Reshaping a minibinder against FliJ

Near the end of a helix in our target sits a leucine, and two helices of a 92-residue minibinder close in on it. The target is the flagellar FliJ protein of Pelagerythrobacter marensis. Every structure and binding effect we discuss is predicted by computation, not measured.

The target: MSRSRAGSQDLKQLTRLQALRTAREQRKLEDATAAHRKLQDAMKNAEQRHRTASDEAAQALSLNLLDPERMVRLNAILRLCDQAHQQARHDVLRAARREDAARRDWHAADRQRDQLHKRHARLKKKEAEARDTRATLAVIEHLAATSAEER

The starting binder: GIFEFLEEIAELVIQIIKHGKDPSFLKQLKKAIKKAEKEKPKTKEEIKAVIAILDFMIQVLKSKGKKGGDNAKEAIKLLKEYIKKLKKLLKK

Folding the sequences together gives this model.
């Protein structure tokens, strides 16, 4: 069947296309890793802001006459910092899952590339062996033909 | 007045944060809340002010209460129960 005849050359093209796909998946993984790291840094900053606000709130509670208006303002700040920290934590978890998914996709592409490379190497070896056999037979036929003419 | 009892409650909240494993401060907090409940707030504005202060204490306990601080969690429950009683007074 003509659709399957194209042995080594078609496999070489498929191997090239798969190598490009693997490189693309590697770039996607690198991007996901960088995004995860950036969000981890943002989470650390949000955690520090919440910690600072918490320390100020506790100090205010321990040192001052209780002023309801001040307590409302400090409570609002503390709630905003807590919300920002919790959102940053969720963003990190989401980024971690995205990185894991990208890693799985890269591994799948890499396995497929390795498989095609092995098939291509095998087929190249068979083609080289066939060429060597044809060259040997051609020499034998020439010698036989030359010997027959001398007789 | 009621605010003097809230100052006592605030001090006990701080002690619970500092000494989270000592249950004596939780016992004292329960007593202090009972004393504060005997004081009837005079106005709706006063009730709202007390709720704001208690809510602030809860937020401090949540943010400064260390992981596994059972006394801090119980203190939050007690303060929420007191807020519930105060909110019922606002509806009347």
């Amino acid at each position: 069947m003509s659709r399957s005849r194209a042995g080594s050359q078609d496999l070489k093209q498929l191997t090239r296309l798969q190598a490009l796909r693997t490189a693309r998946e590697q770039r996607k993984l690198e991007d996901a890793t960088a995004a995860h790291r950036k969000l981890q840094d943002a989470m650390k900053n949000a955690e520090q802001r919440h910690r600072t606000a918490s320390d100020e709130a506790a100090q205010a509670l321990s040192l001052n006459l209780l002023d309801p208006e001040r307590m409302v303002r400090l409570n609002a700040i503390l709630r905003l910092c807590d919300q920002a920290h919790q959102q940053a934590r969720h963003d990190v978890l989401r980024a971690a899952r995205r990185e894991d998914a990208a890693r799985r996709d890269w591994h799948a592409a890499d396995r497929q590339r390795d498989q095609l490379h092995k098939r291509h190497a095998r087929l190249k070896k068979k083609e080289a062996e066939a060429r060597d056999t044809r060259a040997t037979l051609a020499v034998i036929e020439h010698l036989a033909a030359t010997s027959a003419e001398e007789r | 007045g009621i605010f003097e009892f809230l100052e006592e409650i605030a001090e006990l909240v701080i002690q619970i944060i500092k000494h989270g494993k000592d249950p004596s401060f939780l016992k004292q907090l329960k007593k202090a809340i009972k004393k504060a409940e005997k004081e009837k707030p005079k106005t709706k504005e006063e009730i709202k002010a007390v709720i704001a202060i208690l809510d602030f204490m809860i937020q401090v306990l949540k943010s400064k209460g260390k992981k596994g601080g059972d006394n801090a969690k119980e203190a939050i429950k007690l303060l929420k129960e007191y807020i519930k009683k105060l909110k019922k007074l606002l509806k009347k």

That leucine is the target's L61. A loop carrying N64 and L66 follows it, then a helix carrying P68, M71 and N75. The binder meets them with helices 1 and 3. Every replacement is in the binder, and each variant is built on and compared with the template, our best design so far.

1. We begin with A49M and F56W in helix 3. A49 touches target P68, while F56 spreads across target A57, L61, M71, L74 and N75. Predicted binding after these replacements is greatly reduced. No reliable pose emerges. Both side chains grow, so crowding is plausible, though we cannot blame either alone.

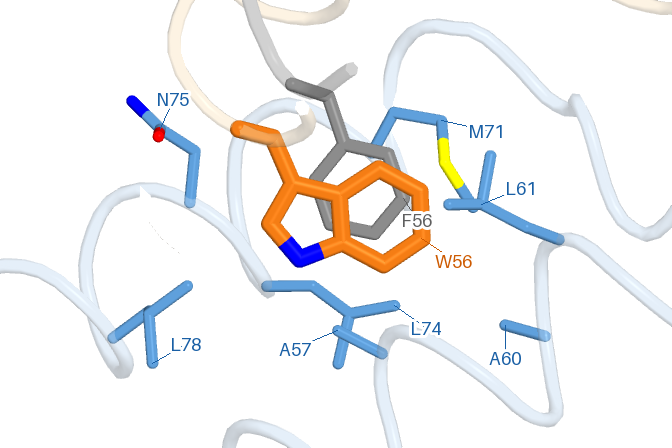
F56W beside target L61, M71 and N75, with the old side chain gray, the new one orange and target residues blue. Only one of the repeated predictions is pictured each time, with dashes for its possible hydrogen bonds; the description keeps to bonds found in a majority of the models.

2. Next come T43N, at a loop position without steady target contact, and D55E, where the aspartate grazes target N75. They yield a binder predicted to grip about as firmly as the template. Contacts stay as they were, and we keep neither.

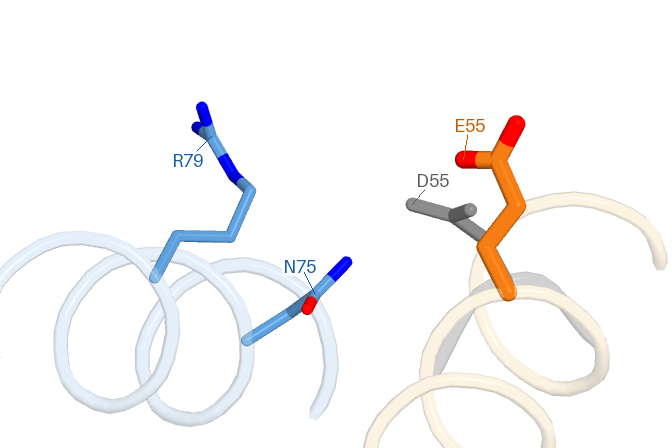
D55E with target N75 and R79.

3. Now take V13Q and D55Q. V13, in helix 1, brushes target L61, and D55 brushes target N75. As a result of this pair, much predicted affinity is lost. The pose becomes uncertain; a polar group replacing valine may disturb the packing of helix 1.

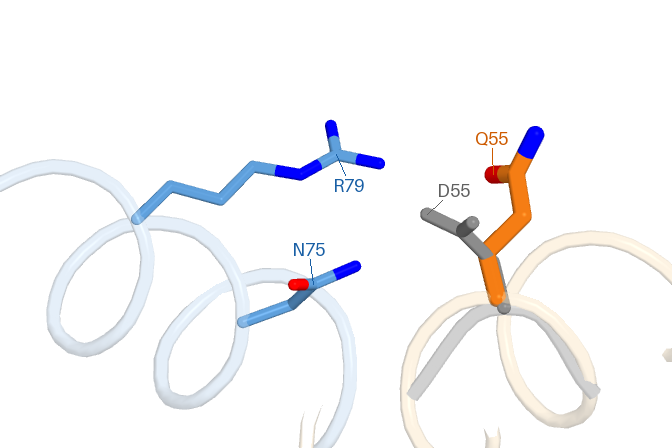
D55Q with target N75 and R79, the variant laid onto the earlier design's pose.

4. A52N replaces a helix 3 alanine that lightly touches target V72. Modelled binding under A52N is impaired. With no dependable pose, we can only suppose that this template accommodates the larger, polar side chain poorly.

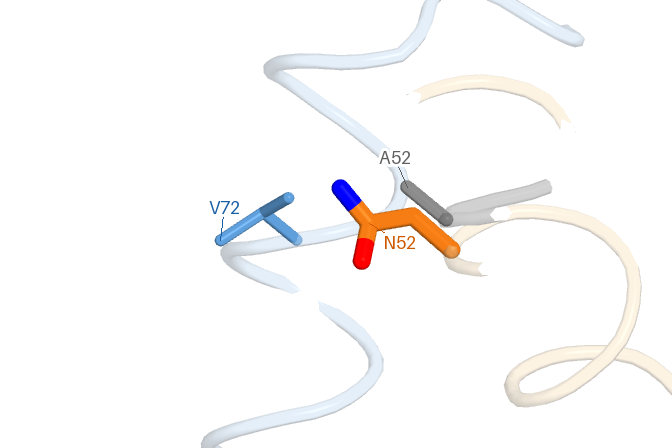
A52N beside target V72.

5. E7G removes a helix 1 side chain resting on target L66, and Q59I replaces a helix 3 glutamine skimming target N75, L78 and R79. With both present, the binder's hold is expected to loosen. No pose is convincing. Glycine may weaken the helix, and isoleucine cannot offer side-chain hydrogen bonds.

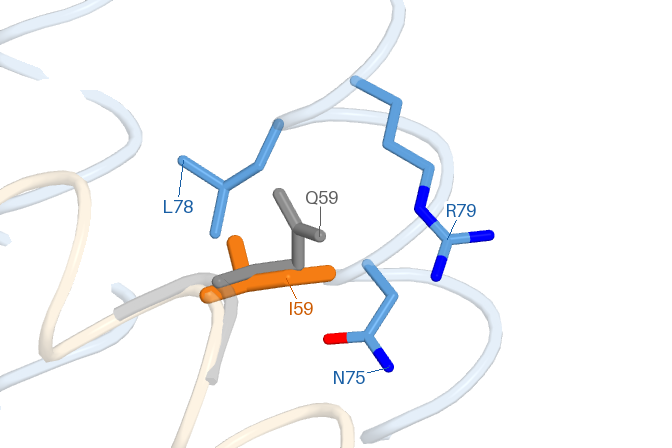
Q59I with target N75, L78 and R79.

6. F56M and M57Y change neighbors that both lie against target L61, with F56 also reaching target M71 and N75. Predicted binding after them is sharply reduced. We get no trustworthy pose, so crowding by the tyrosine is only a guess.

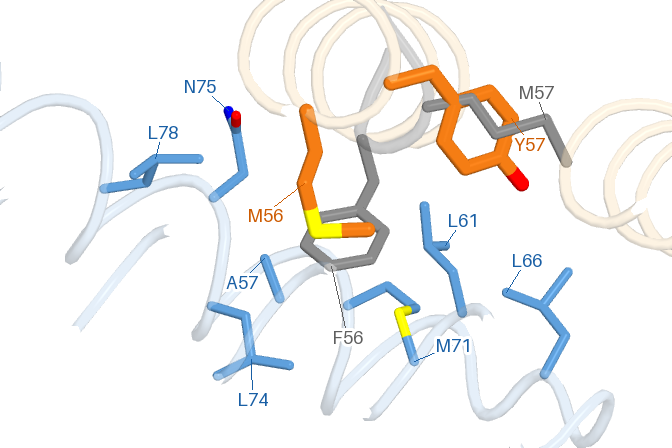
F56M and M57Y with target L61, L66, M71 and N75.

7. E8K changes a helix 1 residue without steady target contact, and F56V shrinks the side chain spanning target A57 to N75. They yield a binder predicted to grip more firmly, and it becomes the template. V56 gives up target A57 but keeps L61, M71, L74 and N75; K8 finds no partner. A compact hydrophobe may seat the helix better, though the charge reversal could contribute.

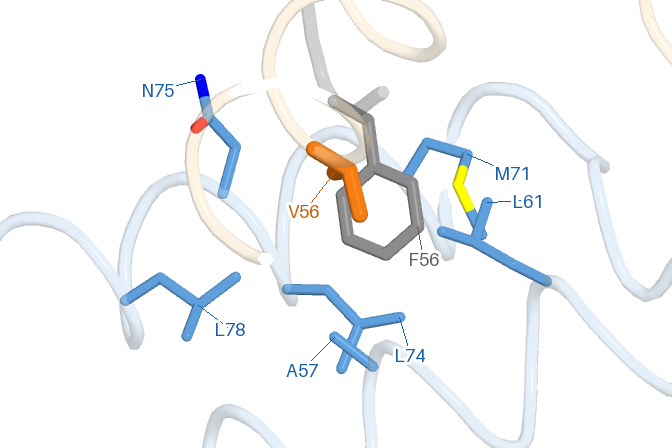
F56V among target A57, L61, M71, L74 and N75.

8. Consider A10V, in helix 1, with V56Q. Both old residues touch target L61, and V56 also meets target M71, L74 and N75. As a result, a great deal of predicted affinity is lost. The binder docks differently: V10 meets target M71, and Q56 hydrogen-bonds to the backbone of target L61. Added bulk or polarity probably disrupts the original fit.

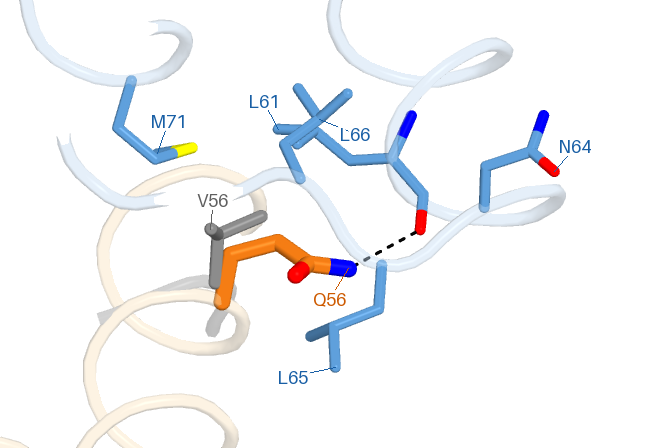
V56Q with target L61 and M71, the old binder laid onto the new pose.

9. A10Y and I14Y put rings on helix 1, where A10 touches target L61 and I14 touches target A58 and L61. Computed binding under this pair is severely impaired. No clear pose remains, perhaps because there is too little room around the leucine.

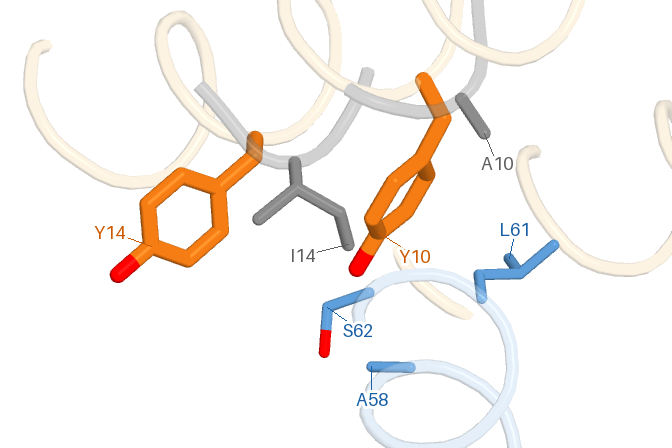
A10Y and I14Y with target A58, L61 and S62.

10. E7Q comes with A52N. E7 lies along target N64 and L66, and A52 now rests on target V72. With both present, the hold is predicted to tighten, and we carry them forward. Q7 keeps the loop contacts. N52 still touches V72 and hydrogen-bonds to target N75 and the backbone of target M71, while binder D55 also bonds to N75. Why the contrast with variant 4? The smaller V56 may make room for the asparagine, but E7Q and E8K differ too.

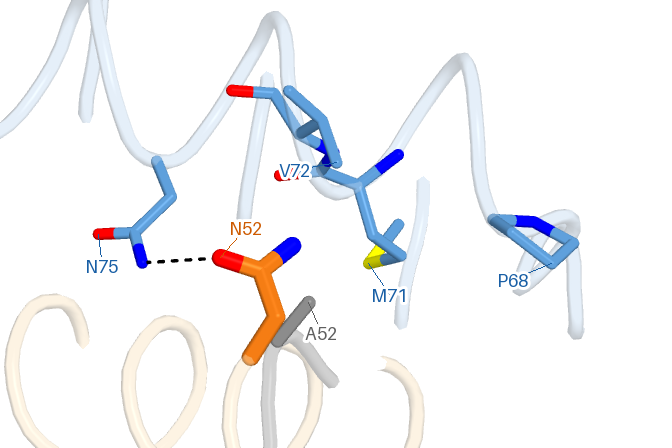
A52N with target P68, M71, V72 and N75.

11. Q59K replaces a glutamine now resting on target L78. Predicted binding after Q59K is improved, giving us a new template. The lysine hydrogen-bonds to target N75 and lies along target L78 and R79. Its long chain and terminal amine seem to suit this mixed surface, even though binder D55 loses a salt bridge to R79.

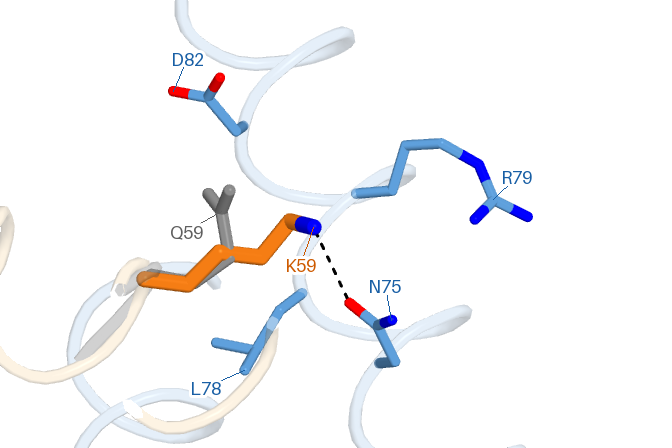
Q59K with target N75, L78, R79 and D82.

12. Here are E11K, at a helix 1 position without steady target contact, and A49Q, where alanine touches target P68. They yield a binder expected to grip about as firmly, so the template stands. K11 hydrogen-bonds to target N64 and Q49 retains P68, but binder I53 leaves target L66. Gains and losses may cancel.

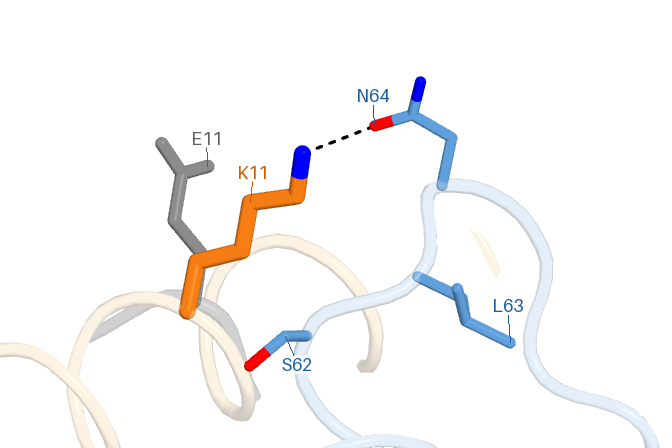
E11K with target S62, L63 and N64.

13. We pair E11K with L29I in helix 2; neither old residue steadily touches the target. As a result, predicted affinity is essentially neither gained nor lost, and we keep the template. Neither new residue finds a steady partner, so the lysine's bond to target N64 looks unreliable.

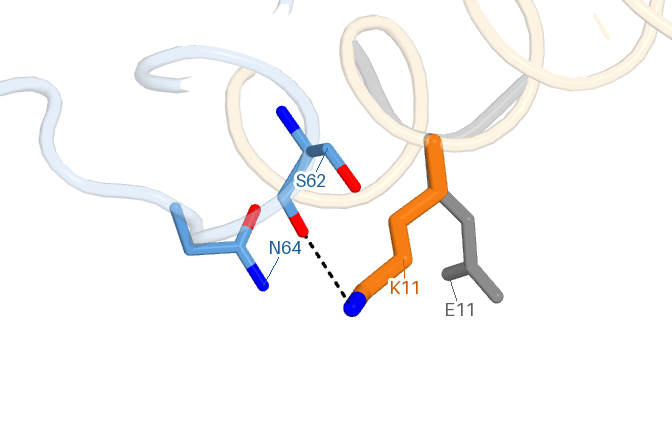
E11K with target S62 and N64.

14. N52G and D55S trim side chains that hydrogen-bond to target N75, with N52 also engaging target M71 and V72. Modelled binding under this pair is roughly preserved, and the template stays. S55 only grazes N75, but the binder's backbone at G52 and V56 now bonds to it, which may compensate.

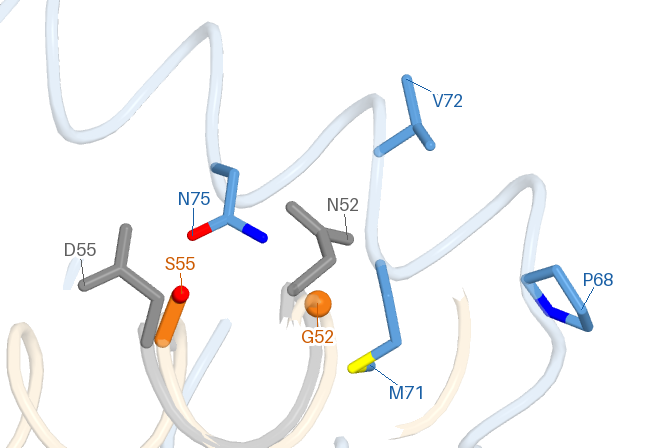
N52G and D55S with target M71, V72 and N75.

15. D55E alone lengthens an acid that hydrogen-bonds to target N75. With it present, the predicted hold stays about the same, and we pass it over. Glutamate keeps that bond, suggesting either length serves. Binder K59 also ends up near the like charge of target R79.

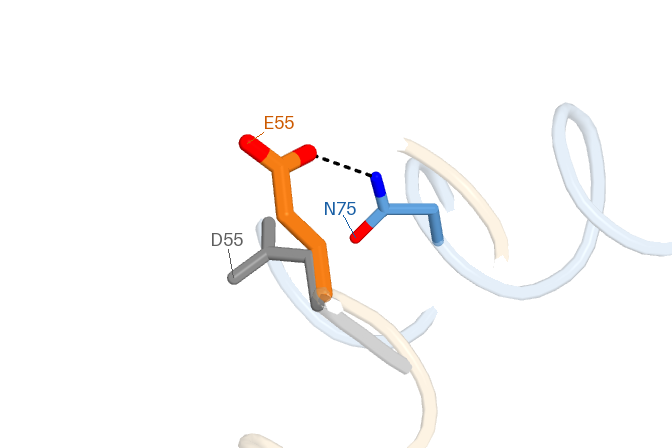
D55E beside target N75.

16. V56A trims the valine lying against target M71 and N75. Predicted binding after V56A is greatly reduced. Alanine retains N75 but loses M71, and binder N52 loses its bond to that methionine's backbone. This single replacement suggests that valine's branches fill space the interface needs.

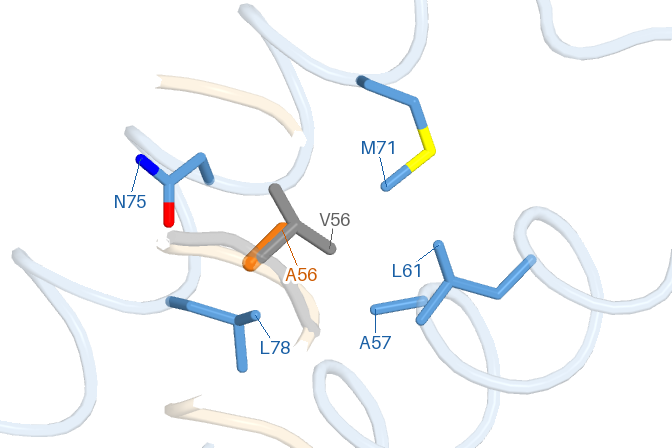
V56A with target L61, M71 and N75.

17. E4D and E11K alter helix 1 residues without steady target contact. They yield a binder predicted to grip about as firmly as the template, and neither is kept. D4 stays clear of the target, while K11 bonds to target N64 without evident benefit.

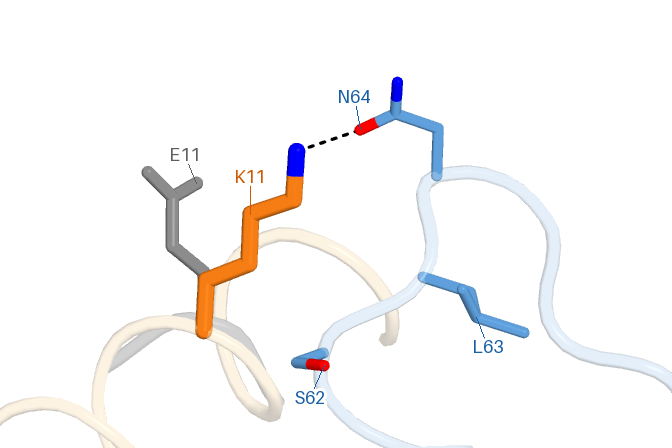
E11K with target S62, L63 and N64.

Our best design is variant 11, carrying E7Q, E8K, A52N, F56V and Q59K. It has a confidently modelled interface and is predicted to bind far better than the start.

Its sequence: GIFEFLQKIAELVIQIIKHGKDPSFLKQLKKAIKKAEKEKPKTKEEIKAVINILDVMIKVLKSKGKKGGDNAKEAIKLLKEYIKKLKKLLKK

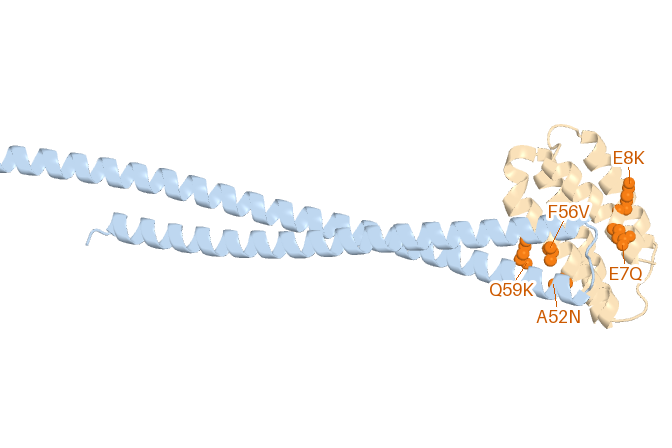
The final complex, with the target pale blue, the binder pale orange and side chains that differ from the start as orange spheres.

So what does this target want? The predictions favor aliphatic side chains around its L61, supplied by binder A10, I14, M57 and V60, and a compact hydrophobe, valine, at binder position 56 against its M71. Binder Q7, I53 and A49 cover the target's loop and P68, while binder S63 and K64 make polar contacts with target S54 and D55.

Around target N75, the predictions favor hydrogen-bonding partners, especially lysine at binder position 59. Asparagine at 52 fits in some backgrounds, and 52 and 55 can shrink together when the backbone takes over the bonding. Lysine at 11 adds little. Avoid alanine at 56, and be wary of glutamine there or of added bulk around target L61, although those were tried only in combination.